The target is a molybdopterin-binding domain protein of the oxidoreductase type from an unclassified Ammoniphilus, possibly just one domain of it. The site combines strands and loops, with hydrophobic side chains set among charged ones. The binder is a nanobody, numbered sequentially along its chain. All structures and binding effects here are computed, not measured.

Target sequence: MDWKLCITDPSQEKRIISLEDMERWKDASVPVEDVVPGKQAEAVYLKKIFEELNIPMKNFTQAKVEAEDGFSQQVDRENLETSFLVYKQKGELLTKGFPARLYVPSAPDCLNVKSVVLIELN

Starting nanobody: QVQLVESGGGLVQAGGSLRLSCAASGFTISTYTAYWYRQAPGKEREWVAAISWSGDDTRYADSVKGRFTISRDNAKNTVYLQMNSLKPEDTAVYYCNVRNDGFYVEDEDYWGQGTQVTVSA

Co-folded model of the target and the binder:
Amino acid sequence: MDWKLCITDPSQEKRIISLEDMERWKDASVPVEDVVPGKQAEAVYLKKIFEELNIPMKNFTQAKVEAEDGFSQQVDRENLETSFLVYKQKGELLTKGFPARLYVPSAPDCLNVKSVVLIELN
Amino acid sequence: QVQLVESGGGLVQAGGSLRLSCAASGFTISTYTAYWYRQAPGKEREWVAAISWSGDDTRYADSVKGRFTISRDNAKNTVYLQMNSLKPEDTAVYYCNVRNDGFYVEDEDYWGQGTQVTVSA
Repeated sequence: MDWKLCITDPSQEKRIISLEDMERWKDASVPVEDVVPGKQAEAVYLKKIFEELNIPMKNFTQAKVEAEDGFSQQVDRENLETSFLVYKQKGELLTKGFPARLYVPSAPDCLNVKSVVLIELN
Repeated sequence: QVQLVESGGGLVQAGGSLRLSCAASGFTISTYTAYWYRQAPGKEREWVAAISWSGDDTRYADSVKGRFTISRDNAKNTVYLQMNSLKPEDTAVYYCNVRNDGFYVEDEDYWGQGTQVTVSA
């Protein structure tokens, strides 16, 4: 099973993020210990992904984040500023929540999304 | 013994209402995010609604928005799905799912056995 994540930008262009991309973009400053303490999680900010894809955040107002099972969460641009994807724990790819888990720390009680497969920017 | 038990399903005419309950025993759901899913014969299970552990954030699939309401009563260890304006296409087995995204653990996914909802034309 190949690791991938699909992003549809506001112009409807489909972009594929690989595991190699995530390894290149991971950021030790992501506060993973606030959401998954003791898991030694590795994560990438969504805004870092948008920057690397040359998608200015001003070009959309929200993201629809979809799980493999059809669950989806709508995240406003304001809350995306600190949102991140966890893709590894303790040096291993996720077994639950593969390929990635969304966390939205700026929104209290925000529903996290596991097994994120698609992000649609609107 | 950890258990989720759905109840409240049944046969109802189109336009009618049902209220599903999901009662937890053997653990406390107040720190769990809760979900309703449904599965029609021959189809894949699909997400219907979700509610955060505090009850302040609720989400719905487009097909049920404005008709279904998810709620919870943490004191009763129970999650509800109020289904109004039911349509034949809502016919399915409805499953309760709770997930603990919290500290120390891999996700603790608990599923109920399901309750049948049948909506006649």

At the start, nanobody Y35, W47 and A50 gather around target F71, while T33, S52 and D57 meet target L111. CDR3 forms salt bridges with target D69, R101 and K114. Each variant is built on the best design so far and compared with it; mutations are always in the nanobody.

The first variant, F103W, enlarges a CDR3 residue with no stable target contact. It is predicted to be neutral and is set aside. The tryptophan reaches target V35, apparently to little effect.

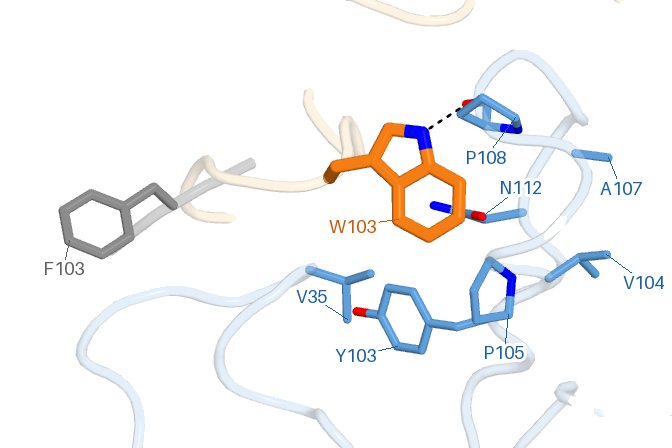
F103W near target V35 and Y103, with the earlier binder overlaid on the new pose; old side chains are gray, new ones orange and target residues blue. Throughout, dashed lines are the polar contacts of just the one model drawn; a bond that most other predictions lack is treated as absent in the text.

In S54W+R59W+D107S, S54 and R59 start out hydrogen-bonded to target D109 and Q73, while D107 bridges to target R101 and K114 and bonds through its backbone to K96. The variant is expected to hurt binding. No reliable pose emerges; lost polar pairings and added bulk could both contribute.

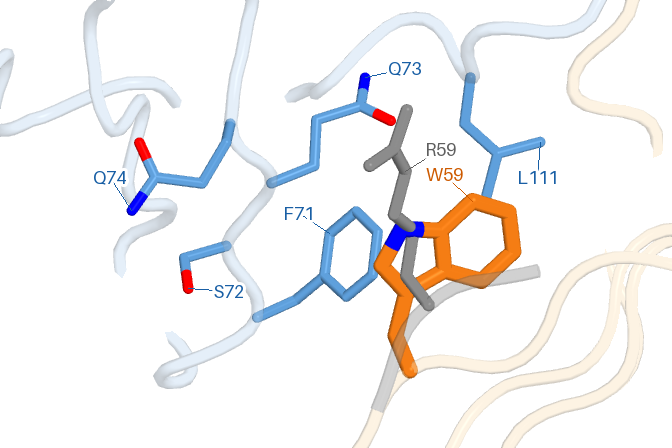
R59W beside target F71, Q73 and L111.

E108V replaces a CDR3 glutamate that has no lasting partner on the target. Predicted binding is essentially unchanged, and the mutation is dropped. Valine makes no steady contact either.

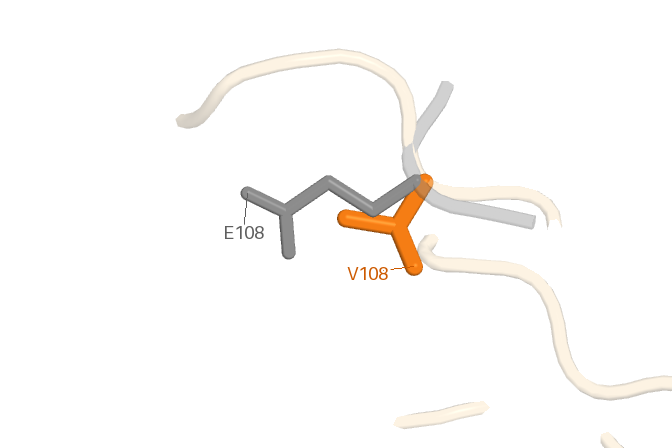
E108V, with no target residue close enough to show.

D57I+D101N+D107S removes three aspartates: D57 rests on target L111, and both D101 and D107 pair with target K114. This is predicted to impair binding. The complex cannot be modelled with confidence, perhaps because two basic target residues lose their acidic partners.

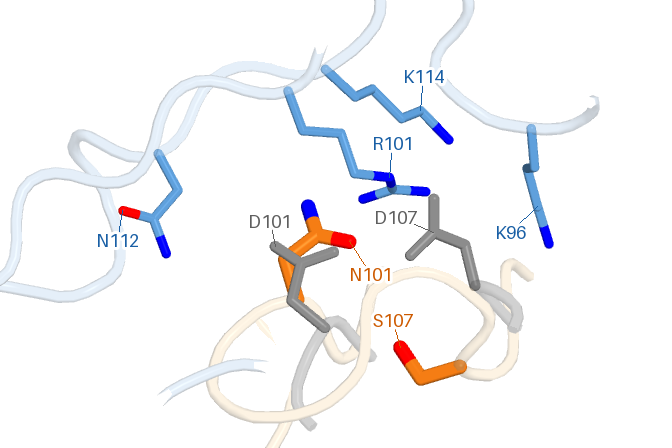
D101N and D107S near target K96, R101 and K114.

A50Y changes a CDR2 alanine lying against target F71. On its own, it is predicted to be deleterious. The nanobody finds no convincing placement, suggesting that there is room beside F71 for a methyl group but not another ring.

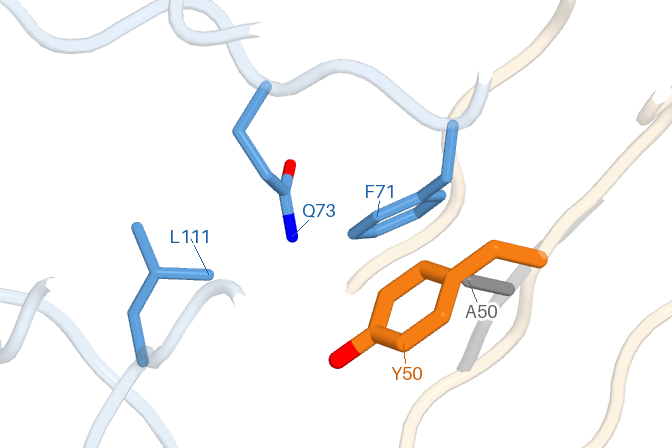
A50Y with target F71, Q73 and L111.

D57K+D107Q+D109W alters D57 on target L111, the salt-bridging D107, and the nanobody's own D109, which grazes target K96 and K114. The combination is expected to hurt. Its pose is uncertain, though stripping negative charge from beside target lysines is a plausible cause.

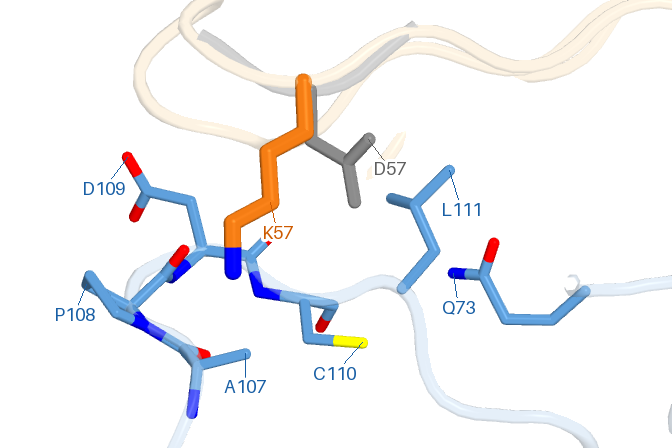
D57K near target Q73, D109 and L111, with the variant overlaid on the earlier pose.

In T33D+N100T+Y104D, T33 sits against target L111, N100 has no stable contact, and Y104 just brushes target P37. This variant is predicted to improve binding greatly and becomes the best design so far. D33 stays on L111, T100 makes a backbone hydrogen bond to target K114, and D104 forms a salt bridge with target K39.

Unmutated neighbors change too. G102 bonds through its backbone to target R101, F103 settles against target V36 and Y103, and R99 no longer sits close to the like charge of target K114. CDR3 seems to have found a better seat, but no single mutation can be credited.

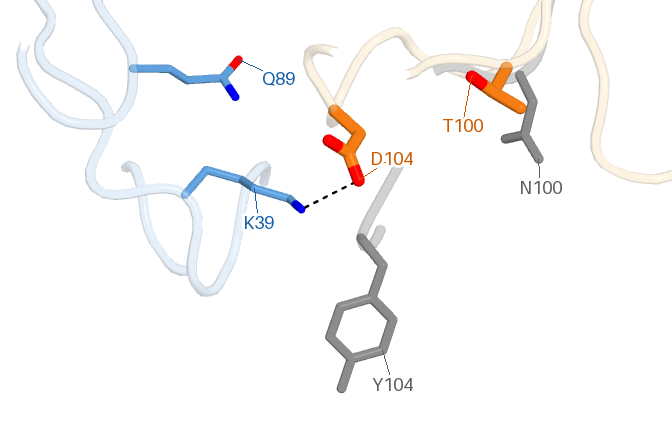
Y104D and N100T with target K39 and Q89, the earlier binder overlaid on the new pose.

D33W+D56G+D57I acts around target L111, which D33 touches. D56 lies against target D109, making a backbone hydrogen bond despite their like charges. D57 now contacts target C110 and L111 and hydrogen-bonds to Q73, D109 and the L111 backbone. The predicted effect is strongly deleterious, with no trustworthy pose. Isoleucine cannot supply D57's side-chain hydrogen bonds, and tryptophan may crowd L111.

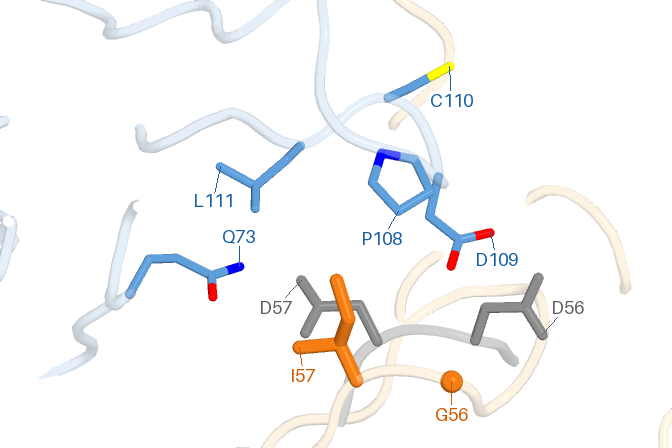
D57I and D56G by target Q73, D109, C110 and L111.

R59Y+R99L+V105H replaces R59, which lies along target F71 and bonds to Q73; R99, the salt-bridge partner of target D69; and V105, which skims target T95. It is expected to hurt badly. No binding mode is well defined, possibly because neither replacement can match its arginine's reach and charge.

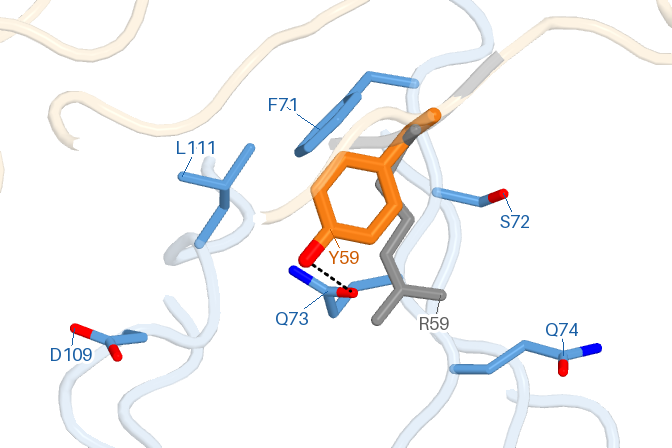
R59Y near target F71, Q73 and L111.

D57N+R59K+E106D makes conservative swaps at the two partners of target Q73 and at E106, which has no steady contact. The variant is predicted to impair binding severely. N57 retains only a bond to the target D109 backbone, K59 scarcely reaches target Q73 and L111, and D106 grazes target K96. The network around Q73 appears to need precise geometry as well as polarity.

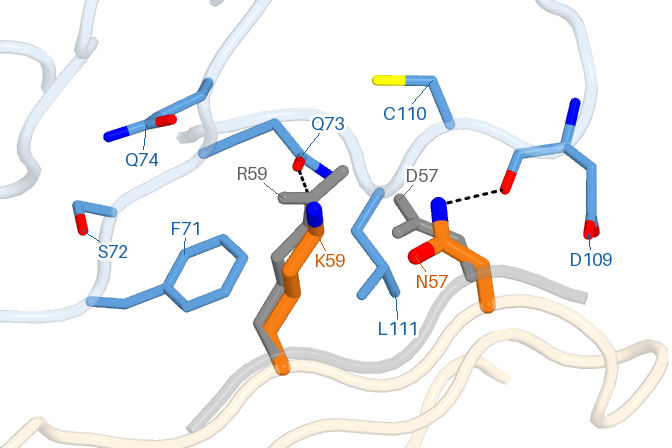
D57N and R59K among target F71, Q73, D109 and L111.

D33Y changes only the aspartate resting on target L111. It is predicted to be highly deleterious. Tyrosine keeps that contact, adds target C110 and bonds to its backbone, but nanobody F103 loses target V36. The ring may gain local contacts at the cost of displacing CDR3.

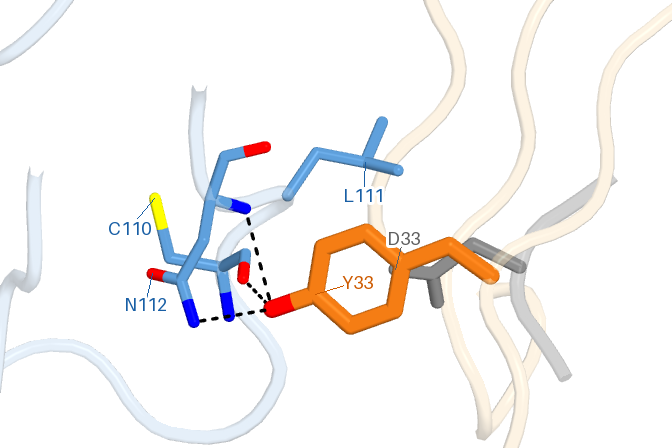
D33Y against target C110, L111 and N112.

In S52T+W53M+G102Q, S52 bonds to target D109 and touches L111, W53 brushes target P108 and D109, and G102 has its backbone bond to target R101. These mutations are expected to hurt. T52 keeps only L111, and M53 and Q102 hold no stable contacts. Nanobody D57 loses L111 and F103 loses target Y103, which seems to outweigh new contacts from W47 to target D69 and D107 to target K96.

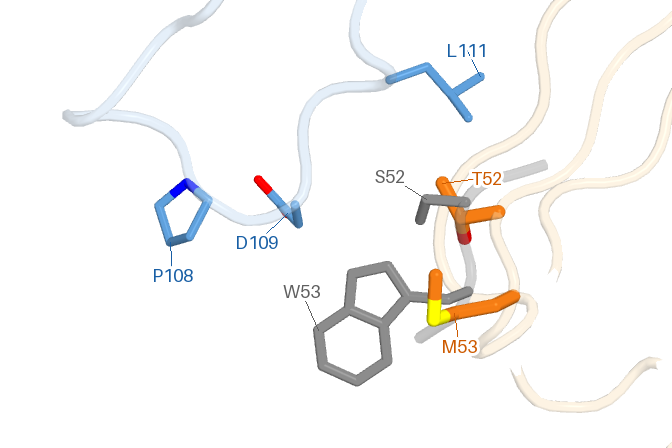
S52T and W53M near target P108, D109 and L111.

Y35S+G102D+V105I involves Y35, stacked against target F71, along with G102 at target R101 and V105 at the fringe of target T95. A large loss of binding is predicted. None of the replacements holds a steady contact. Serine probably leaves F71 less covered, and the loop may need glycine's backbone freedom.

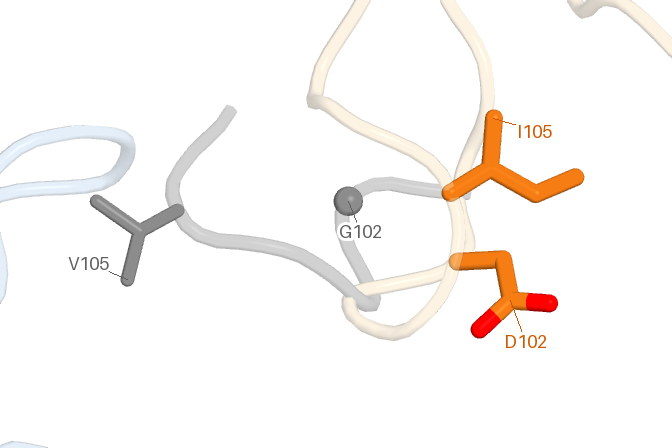
G102D and V105I, with the earlier binder overlaid on the new pose and no target residue close enough to show.

F103W returns, now with the phenylalanine lying against target V36 and Y103. It is expected to help, and this variant becomes the best design so far. Tryptophan keeps both contacts and extends to target K39, V86, Q89, L94 and R101. The mutation was neutral earlier, so the larger ring probably pays off only once CDR3 is positioned over this largely hydrophobic patch.

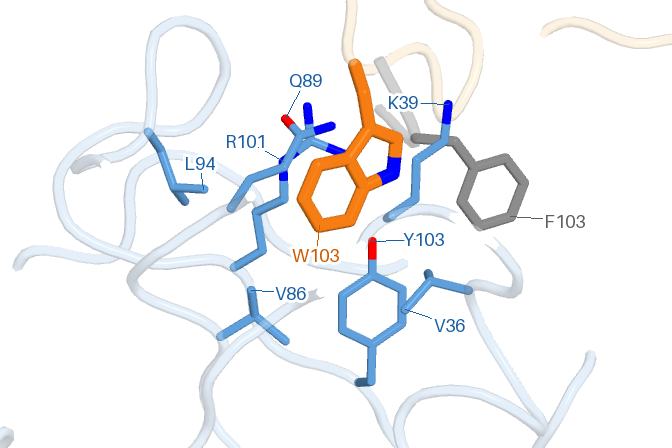
F103W among target V36, V86, L94 and Y103, with the earlier binder overlaid on the new pose.

Y35F+S52K+D107N changes Y35 on target F71, S52 on target L111, and D107, whose backbone bonds to target K96. The set is predicted to impair binding. F35 still meets F71, K52 spreads across target D109, C110 and L111 and bonds to the C110 backbone, and N107 touches K96 without the hydrogen bond. These contacts do not clearly explain the loss.

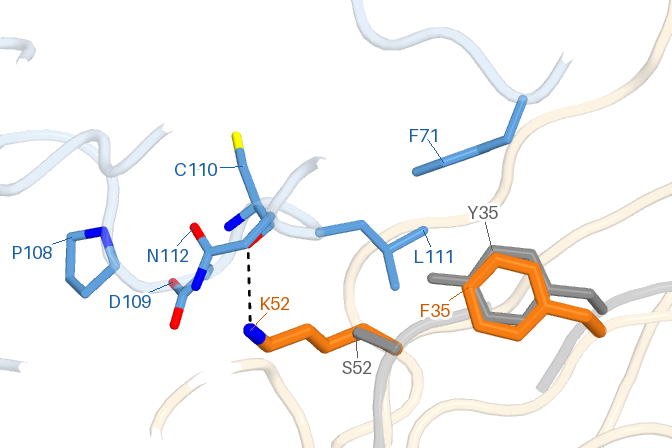
S52K and Y35F with target F71, D109, C110 and L111.

In I51L+S54K+R99L, I51 and S54 only skim target L111 and D109, respectively, while R99 pairs with target D69. The variant is expected to hurt considerably, and its placement is unresolved. Both variants containing R99L fare very poorly, which points to the salt bridge without isolating it.

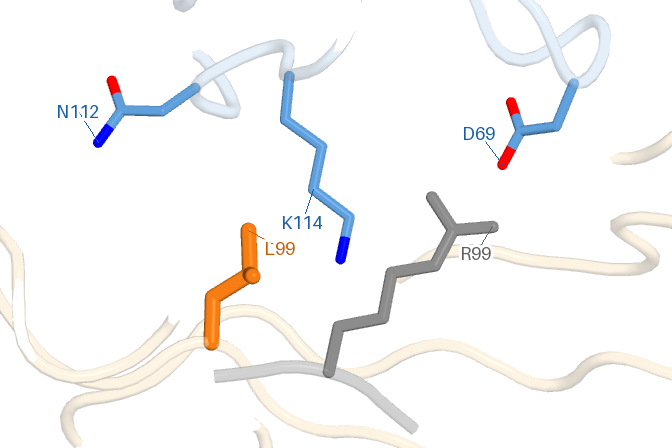
R99L near target D69, N112 and K114.

Y35V shortens the side chain against target F71. The prediction is strongly deleterious. Valine holds no stable contact, R99 loses target D69 and D57 loses target C110, while A50 and R59 pick up target L111 and S54 bonds to target D109. The ring probably keeps the wider interface in register, consistent with phenylalanine preserving the F71 contact and serine losing it.

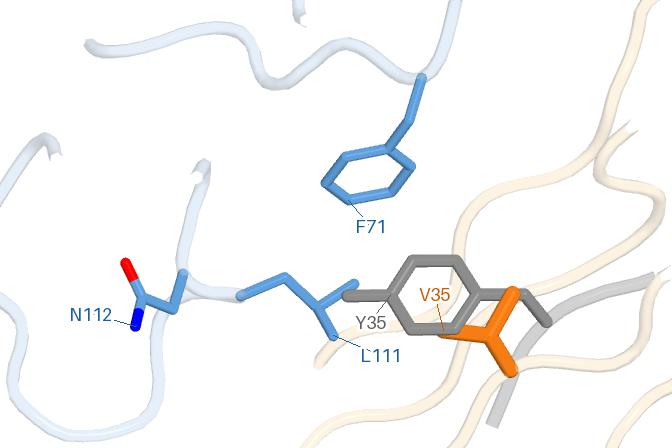
Y35V near target F71, L111 and N112.

The best design overall carries T33D+N100T+F103W+Y104D. It is predicted to bind far better than the starting nanobody, with a moderately confident modelled interface.

Final nanobody: QVQLVESGGGLVQAGGSLRLSCAASGFTISTYDAYWYRQAPGKEREWVAAISWSGDDTRYADSVKGRFTISRDNAKNTVYLQMNSLKPEDTAVYYCNVRTDGWDVEDEDYWGQGTQVTVSA

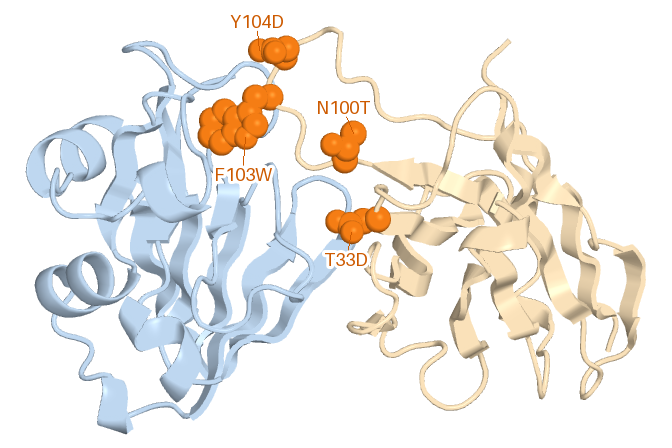
The final complex, with the target pale blue, the nanobody pale orange and side chains that differ from the start as orange spheres.

For this target, the predictions favor surrounding its F71 with an aromatic ring at nanobody position 35, a small residue at 50, and the existing W47 and R59. Near target L111 they favor compact side chains at 33 and 52, with D57 and R59 bonding to target Q73. Nanobody Y37 and R99 supply partners for target D69.

In CDR3, they favor tryptophan at 103 against target V36, V86, L94 and Y103, in a loop held by backbone bonds from T100, G102 and D107 to target K114, R101 and K96. Acidic residues suit this basic surface: nanobody D101 pairs with target R101 in the final model, although D104's bridge to target K39 is not among its contacts. The predictions argue against large rings at 33 or 50 and against shrinking 35. Less directly, since those mutations came in groups, they also discourage replacing D57, R59, R99, G102 or D107.